# Editing a nanobody against a Devosia HTH lysR-type protein

The target is an HTH lysR-type domain-containing protein from an unclassified Devosia, possibly just one domain of it.

Target sequence: MDISLKQLEMFRAVVVAGSITKASRRMGLSQPSISQQLAKLEEMLGTPLLRRNRTGLISLTPAGEYWFRASETVLQQMANSVDEHRQRFIDNSVSLQIGVTPTLRGRFVAAAARIARDEPGFTKFDLFYALSSNELVEKLRLHQLNCAIVNIDSLAEDRNSFAVTELFQDHIA

Starting nanobody binder, numbered sequentially along the chain: EVQLVESGGGLVQAGGSLRLSCVASGITLSIFWNAWYRQPPGNERDWVATINGGSTNYADSVKGRFTVSRDNAKNTLYLQMNSLEPEDTATYYCWDLLYDIWGQGTLVTVSS

Predicted structure:
């Protein structure tokens, strides 16, 4: 199966633009080129993803709806991997994105700094603030943070999916 | 929250230069396709430039004068505009293919 990232990009561009003509202008590519790549993609999948109504507007088939969401995931993972490659191997630097809640910021900054200090090659860290530990856990799951300071109860059934270090016990009066 | 924020617009004399910035938050800018568009007063939004990986493409009216670039470390898309002409007066918008989102725009006014 020879599905390419270029084909997924063109598919998304056509869906978002609503027509091949608009997608052609936005991408700076010819309409025949876009049409050919879409036809190849549909041939390889064995089903149409798009259909044209009688006014020429593009709409999604059920398979097209599936692949519109699936292609977002694929393209985002590729983008994230290229960004990580650049940070690790081209910029010769290590950055750490650390999530904390505003209420606990002052208390946990030292703990975040200790974690960052122990990482070989560390050059900087960025603090991200969220209203709740649950929001921070979701951003970790989505790879939008490298680590977070959370109440361990927020990990619940996902606990084994994370590397966890207990910093201290606290009771809020 | 996913958003694009343009900046760097302003008033400039013909022949001058400006660099526009578009900062993304809530997403990493797509390394595949980003673009600049502009909307002249009273007209429709027109395509200006596209960047995809190492490839760039430009509208004929700006080719040789404008340069699109991307700084992944700052999550920022740029448009360097040189040799500005009054016909370049417009609100400039950045766009991301992956999420199909637009910024609020930044106004560029080129006076004679």

All structures and effects on binding described here are computational predictions, with no laboratory measurement behind them.

## I31Y/L98A/D100S

The first variant, I31Y/L98A/D100S, is predicted to strengthen binding. In the binder's CDR1, I31 rests against the target's A79 and V82. Tyrosine keeps that packing, reaches D83, and hydrogen-bonds to D83 and R86, a good match for a surface that runs from nonpolar to charged.

In CDR3, A98 keeps leucine's contact with the target's L75 and its backbone hydrogen bond to R12. It trades packing on E72 and Q76 for a backbone bond to Q76. S100 gives up aspartate's contact with V16 and salt bridge to R26, and only grazes R12 and F68. The whole binder also shifts, so no single edit can take the credit. This variant becomes the template, the best design so far and the base for further edits.

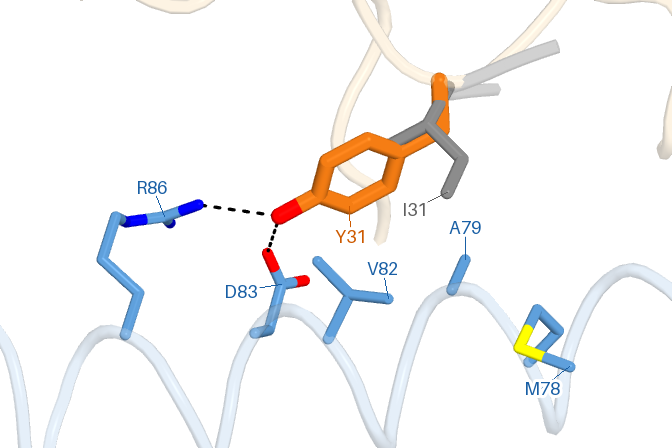
I31Y beside target residues A79, V82, D83 and R86, with the old side chain gray, the new one orange and the target's residues blue. Only one of the repeated predictions is pictured each time, with dashes for its possible hydrogen bonds; only those that persist from model to model count as bonds in the text.

## Y58R

Computed binding goes down with Y58R. The CDR2 tyrosine only brushes the target's R25, and arginine finds no lasting partner. Elsewhere, the binder's Y31 loses its hold on A79 and D83. A positive charge near R25 may be unwelcome, though the contacts show no direct repulsion. The template keeps Y58.

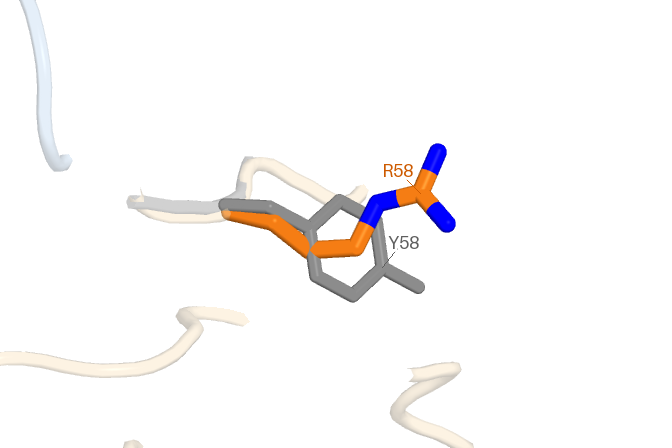
Y58R, with the old binder laid onto the new pose and no target residue near enough to draw.

## F32L/N57D/Y58E

F32L/N57D/Y58E ranks far worse, and no reliable complex is predicted. In the template, F32 in CDR1 lies against the target's L75 and A79, while N57 in CDR2 packs against R26 and hydrogen-bonds to its backbone. Acids at 57 and 58 might seem suited to the target's R25 and R26, but aspartate cannot donate a hydrogen bond as asparagine does, and leucine offers less surface than phenylalanine. Any of the edits could be responsible, and none is kept.

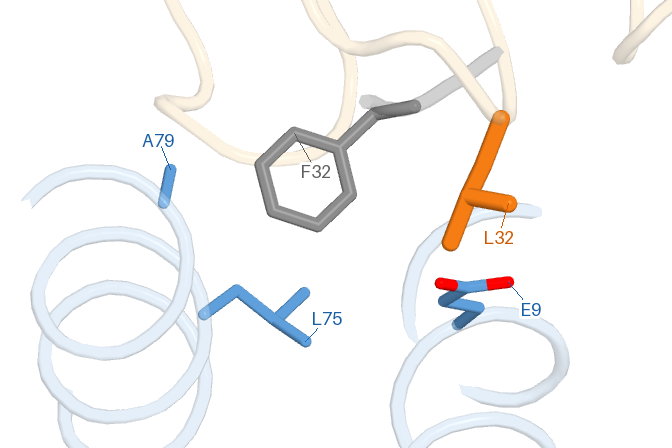
F32L near target residues E9, L75 and A79, with the variant laid onto the template's pose.

## T28S/T50L/S100A

T28S/T50L/S100A is expected to be a much weaker binder and has no dependable placement on the target. The template's T28 in CDR1 hydrogen-bonds to the target's D83, T50 in CDR2 sits against R26, and S100 makes only glancing contact. Serine preserves the hydroxyl at 28, whereas the other edits remove hydroxyls and add bulk at 50. Their effects cannot be separated, and the template stands.

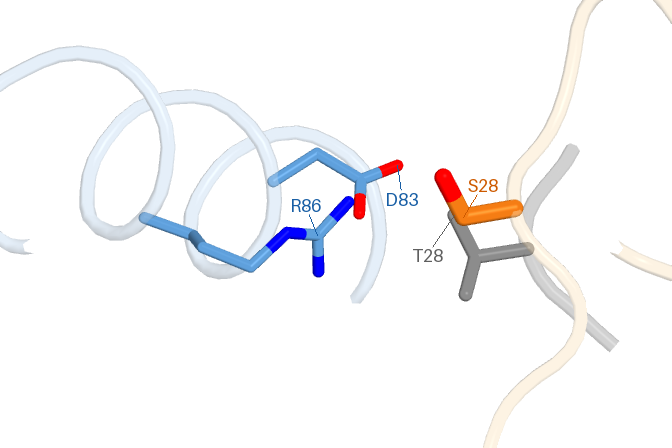
T28S beside target residues D83 and R86, with the variant laid onto the template's pose.

## L97I

L97I raises computed binding. Both CDR3 side chains nestle against the target's E9, R12 and A13, and both residues make a backbone hydrogen bond to R12. The differences lie elsewhere: the binder's W33 gains packing and a hydrogen bond with E9, while Y31 loses D83 and A98 loses its bond to R12. Isoleucine branches closer to the backbone and may seat the loop better, but the contacts offer no clear explanation. I97 joins the template.

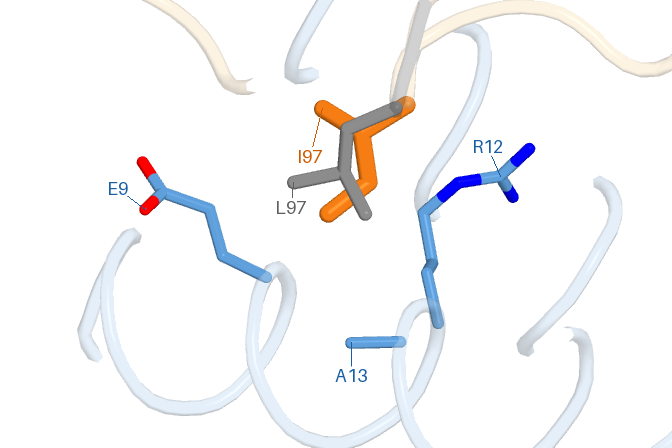
L97I among target residues E9, R12 and A13.

## T28D

T28D is expected to be a stronger binder. In the current template, threonine lies against the target's A79 and D83. Aspartate instead forms a salt bridge with R86, which appears to outweigh having the like-charged D83 nearby. The binder's Y31 also recovers its packing and hydrogen bond with D83, although W33 lets go of E9 and F32 of M78. D28 is carried forward.

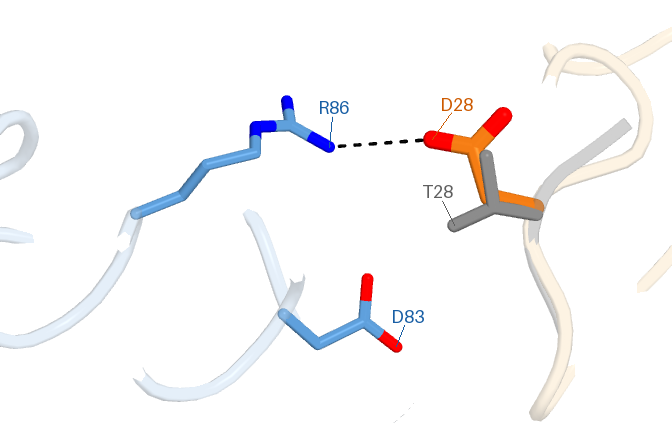
T28D beside target residues D83 and R86, with the old binder laid onto the new pose.

## W33M/N57D/Y99M

Computed binding falls sharply with W33M/N57D/Y99M. In CDR1, methionine touches the target's M27 just as tryptophan does. D57 gains a salt bridge to R25 but gives up asparagine's packing and hydrogen bond at R26. In CDR3, M99 exchanges tyrosine's packing on Q76 for a backbone bond to R12.

The binder's T50 also loses its bond to the R26 backbone, and I97 stops packing on R12. Whichever edit is most responsible, the new salt bridge does not rescue the combination, and it is dropped.

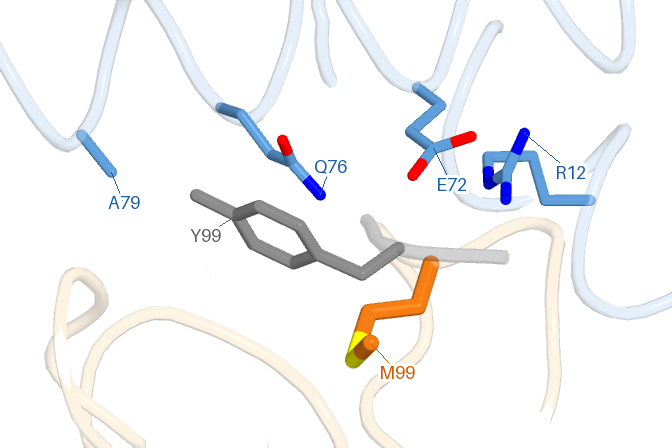
Y99M with target residues R12, E72, Q76 and A79.

## F32Y/N57G/S100Y

F32Y/N57G/S100Y is predicted to weaken binding greatly, leaving no credible bound arrangement. It adds a hydroxyl to the ring facing the target's nonpolar L75 and A79 and removes the side chain that meets R26. It also puts a large ring in place of S100, which in this template hydrogen-bonds to the target's E72. Each is a plausible cost, and all are discarded.

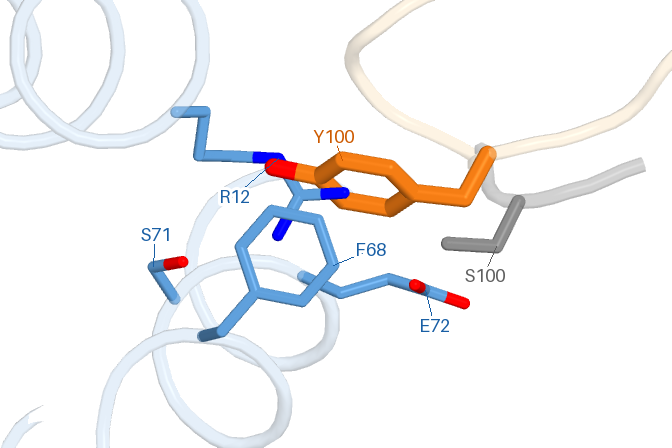
S100Y near target residues R12, F68, S71 and E72, with the variant laid onto the template's pose.

## Y31M

On its own, Y31M ranks far worse. Methionine covers the target's nonpolar M78, A79 and V82, but tyrosine's hydrogen bonds to D83 and R86 disappear. This suggests that nonpolar packing is only part of the job at position 31, and that the ring's hydroxyl matters for reaching the charged residues beyond. Y31 stays.

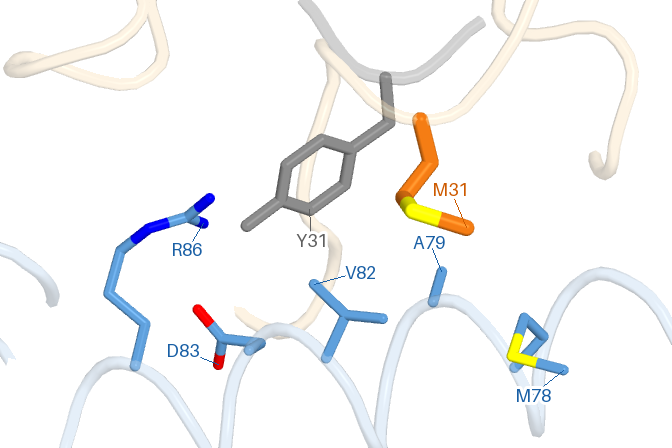
Y31M beside target residues M78, A79, V82, D83 and R86.

## I97T

I97T makes for a much weaker predicted binder. Threonine retains the backbone hydrogen bond to the target's R12 but loses the packing against E9, R12 and A13. The binder's framework residue D60 also loses its salt bridge to R25. Since threonine branches like isoleucine but is smaller and polar, the site seems to need nonpolar bulk, which can lie along the carbon stems of charged residues. The template retains I97.

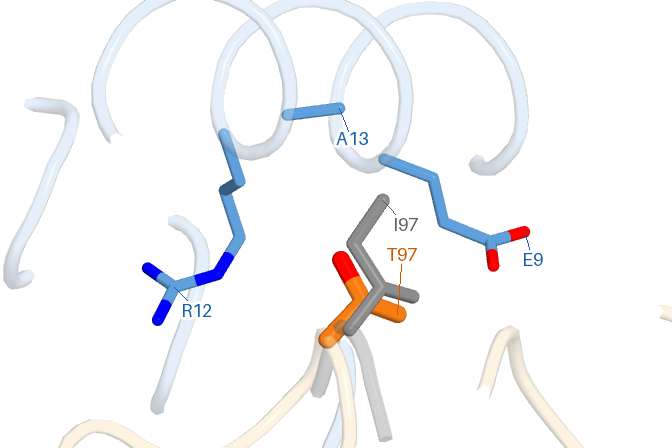
I97T among target residues E9, R12 and A13.

## Y99E

With Y99E, computed binding drops steeply. Tyrosine's packing against the target's Q76 is gone, and although E99 makes a backbone hydrogen bond to R12, its negative charge ends up close to E72. The binder's I97 also comes away from R12 and A13. Repulsion and lost packing probably both contribute, and Y99 remains.

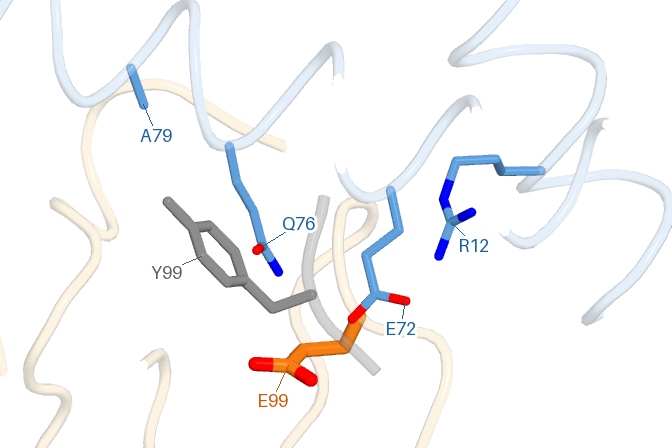
Y99E with target residues R12, E72, Q76 and A79.

## G26N/Y31K/S100R

G26N/Y31K/S100R ranks much worse and yields no trustworthy complex. The binder's G26 in CDR1 has no steady target contact, though glycine may help shape the loop. K31 and R100 could in principle pair with the target's D83 and E72, but R86 and R12 lie nearby too, and the ring at 31 is lost. The cause cannot be assigned, and the template is unchanged.

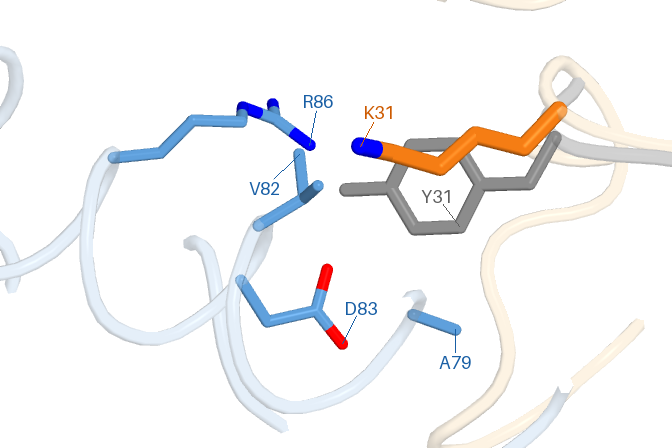
Y31K near target residues A79, V82, D83 and R86, with the variant laid onto the template's pose.

## Y58L

Y58L leaves computed binding about the same. The template's Y58 now makes a backbone hydrogen bond to the target's R25, whereas leucine has no steady contact, and the salt bridge from the binder's D60 to R25 also goes. These links appear dispensable here. Position 58 thus seems to tolerate a neutral replacement better than it did arginine in an earlier template. With no gain, Y58 is retained.

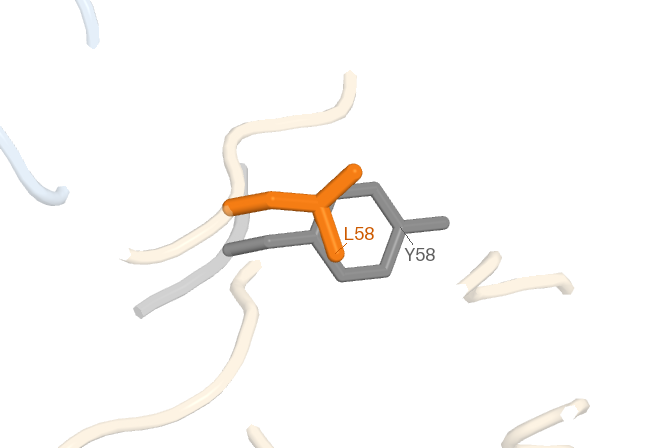
Y58L, with no target residue close enough to be shown.

## S100E

S100E is predicted to weaken binding severely, and no convincing pose emerges. Serine's hydroxyl can donate a hydrogen bond to the target's E72. Glutamate cannot, and would bring a longer, negatively charged side chain toward that acid. This is a likely explanation, though there is no reliable structure to check it against. S100 is kept.

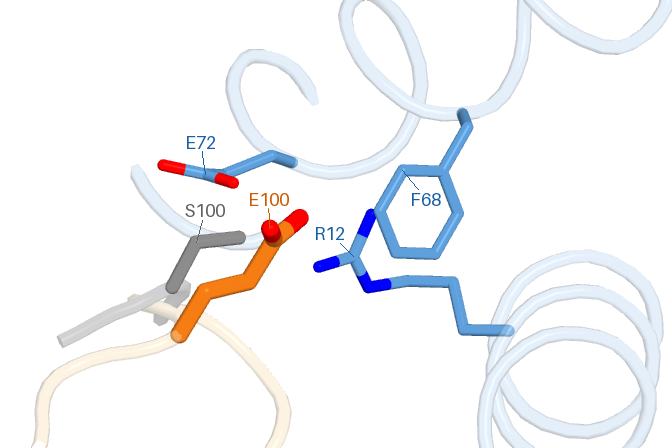
S100E near target residues R12, F68 and E72, with the variant laid onto the template's pose.

## Y31L/F32V/N57M

Y31L/F32V/N57M is expected to be a far weaker binder, with its position on the target left uncertain. Smaller aliphatic groups replace the CDR1 rings that cover the target's L75, A79 and V82. Leucine cannot reproduce the hydrogen bonds to D83 and R86, and methionine lacks the amide that meets R26. The result agrees with Y31M without isolating any edit, and none is adopted.

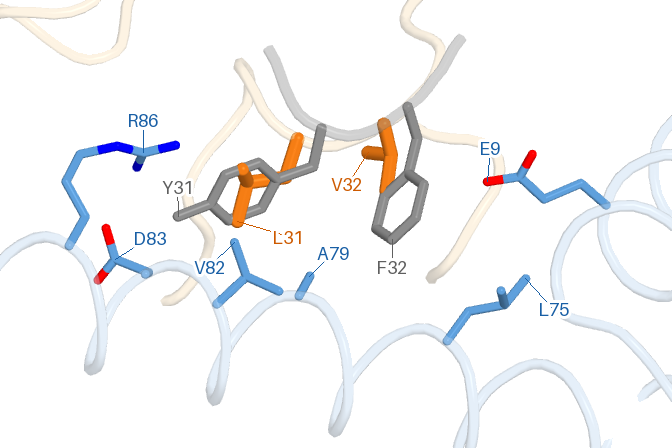
Y31L and F32V with target residues E9, L75, A79, V82, D83 and R86.

## N57S/Y99R/S100D

Computed binding goes far down for N57S/Y99R/S100D, which has no well-defined pose. Serine shortens the side chain facing the target's R26, arginine replaces the ring against Q76, and aspartate puts an acid where S100 bonds to E72. That last edit resembles S100E, but the others may contribute too. The template carries on without them.

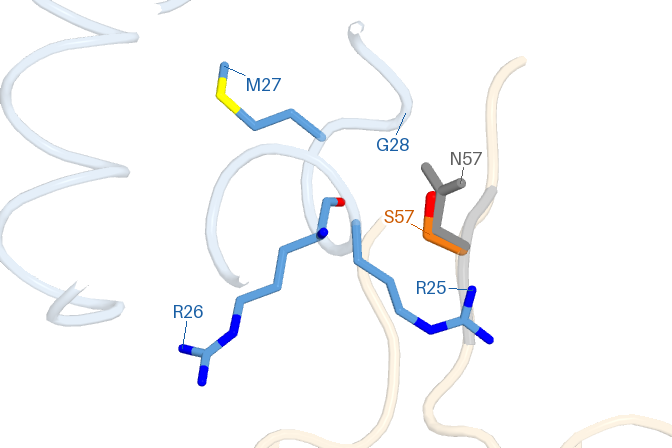
N57S near target residues R25, R26, M27 and G28, with the variant laid onto the template's pose.

## A98L

A98L, which restores the starting residue, ranks worse. Alanine touches the target's L75 and makes a backbone hydrogen bond to Q76. Leucine spreads across E72, L75 and Q76 and bonds through its backbone to R12. The binder's Y99 gains contacts with E72 and Q76 as well, but S100 loses its hydrogen bond to E72.

Broader contact therefore need not improve the prediction. Alanine may leave room for CDR3 to settle with S100 against E72, and it stays.

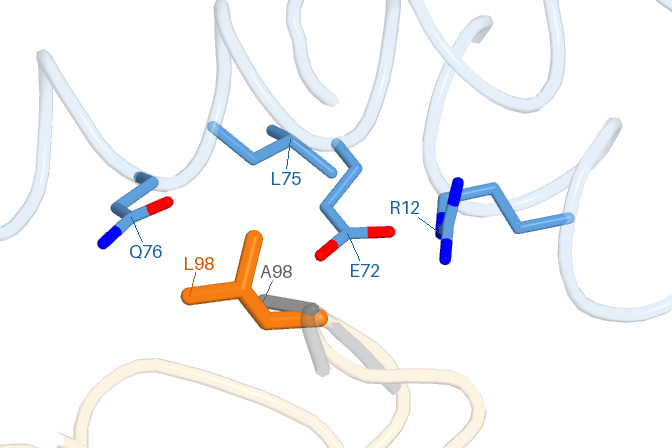
A98L among target residues R12, E72, L75 and Q76.

## Y31I/I97L/S100D

Y31I/I97L/S100D is predicted to weaken binding by a wide margin, and no reliable complex forms in the model. Isoleucine removes the hydroxyl available to the target's D83 and R86, leucine undoes the favored edit beside A13, and aspartate replaces the partner of E72. All are starting residues, now combined with the binder's D28 and A98, so their effect may depend on those surroundings. The variant is set aside.

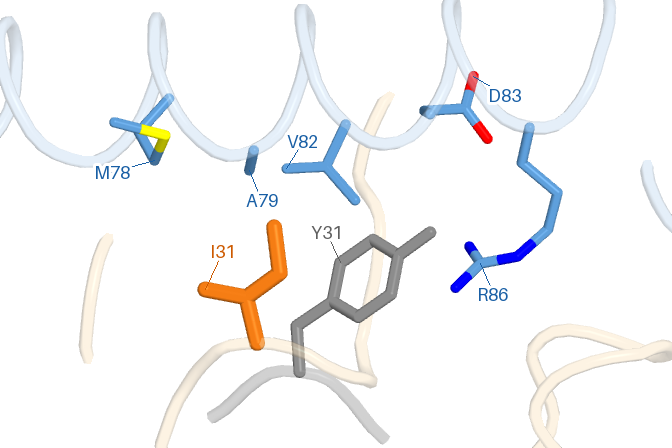
Y31I beside target residues M78, A79, V82, D83 and R86.

## What this target wants from a binder

The best design overall is T28D/I31Y/L97I/L98A/D100S. It ranks far better than the start, and its predicted interface is moderately confident.

Final sequence: EVQLVESGGGLVQAGGSLRLSCVASGIDLSYFWNAWYRQPPGNERDWVATINGGSTNYADSVKGRFTVSRDNAKNTLYLQMNSLEPEDTATYYCWDIAYSIWGQGTLVTVSS

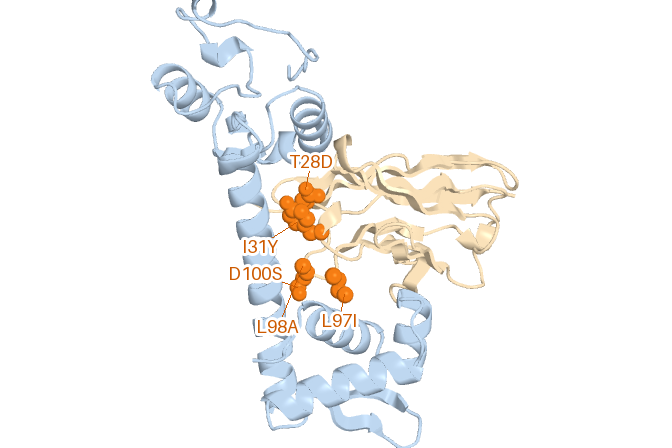
The whole final complex, with the target pale blue, the binder pale orange and side chains that differ from the start as orange spheres.

In CDR1, the predictions favor tyrosine at 31, which both covers the target's A79 and V82 and hydrogen-bonds to D83 and R86. They also favor aspartate at 28, paired with R86. The binder's F32 lies against L75 and A79, and W33 against M27, though neither was edited alone.

In CDR3, they favor nonpolar bulk at 97, with isoleucine preferred to leucine against the target's E9, R12 and A13. A small alanine suits 98, beside L75. Tyrosine at 99 packs on Q76, and a small, neutral serine at 100 hydrogen-bonds to E72.

Around the target's R25 and R26, the binder's Y37, W47, T50 and N57 supply aromatic packing and neutral hydrogen bonds. Variants changing 50 or 57 all rank far worse, but each carries other edits, so the case for preserving them is tentative.

The predictions argue against acids at binder positions 99 and 100, near the target's E72, and against arginine at 58. They also disfavor a purely nonpolar side chain at 31, a small polar one at 97 and extra bulk at 98.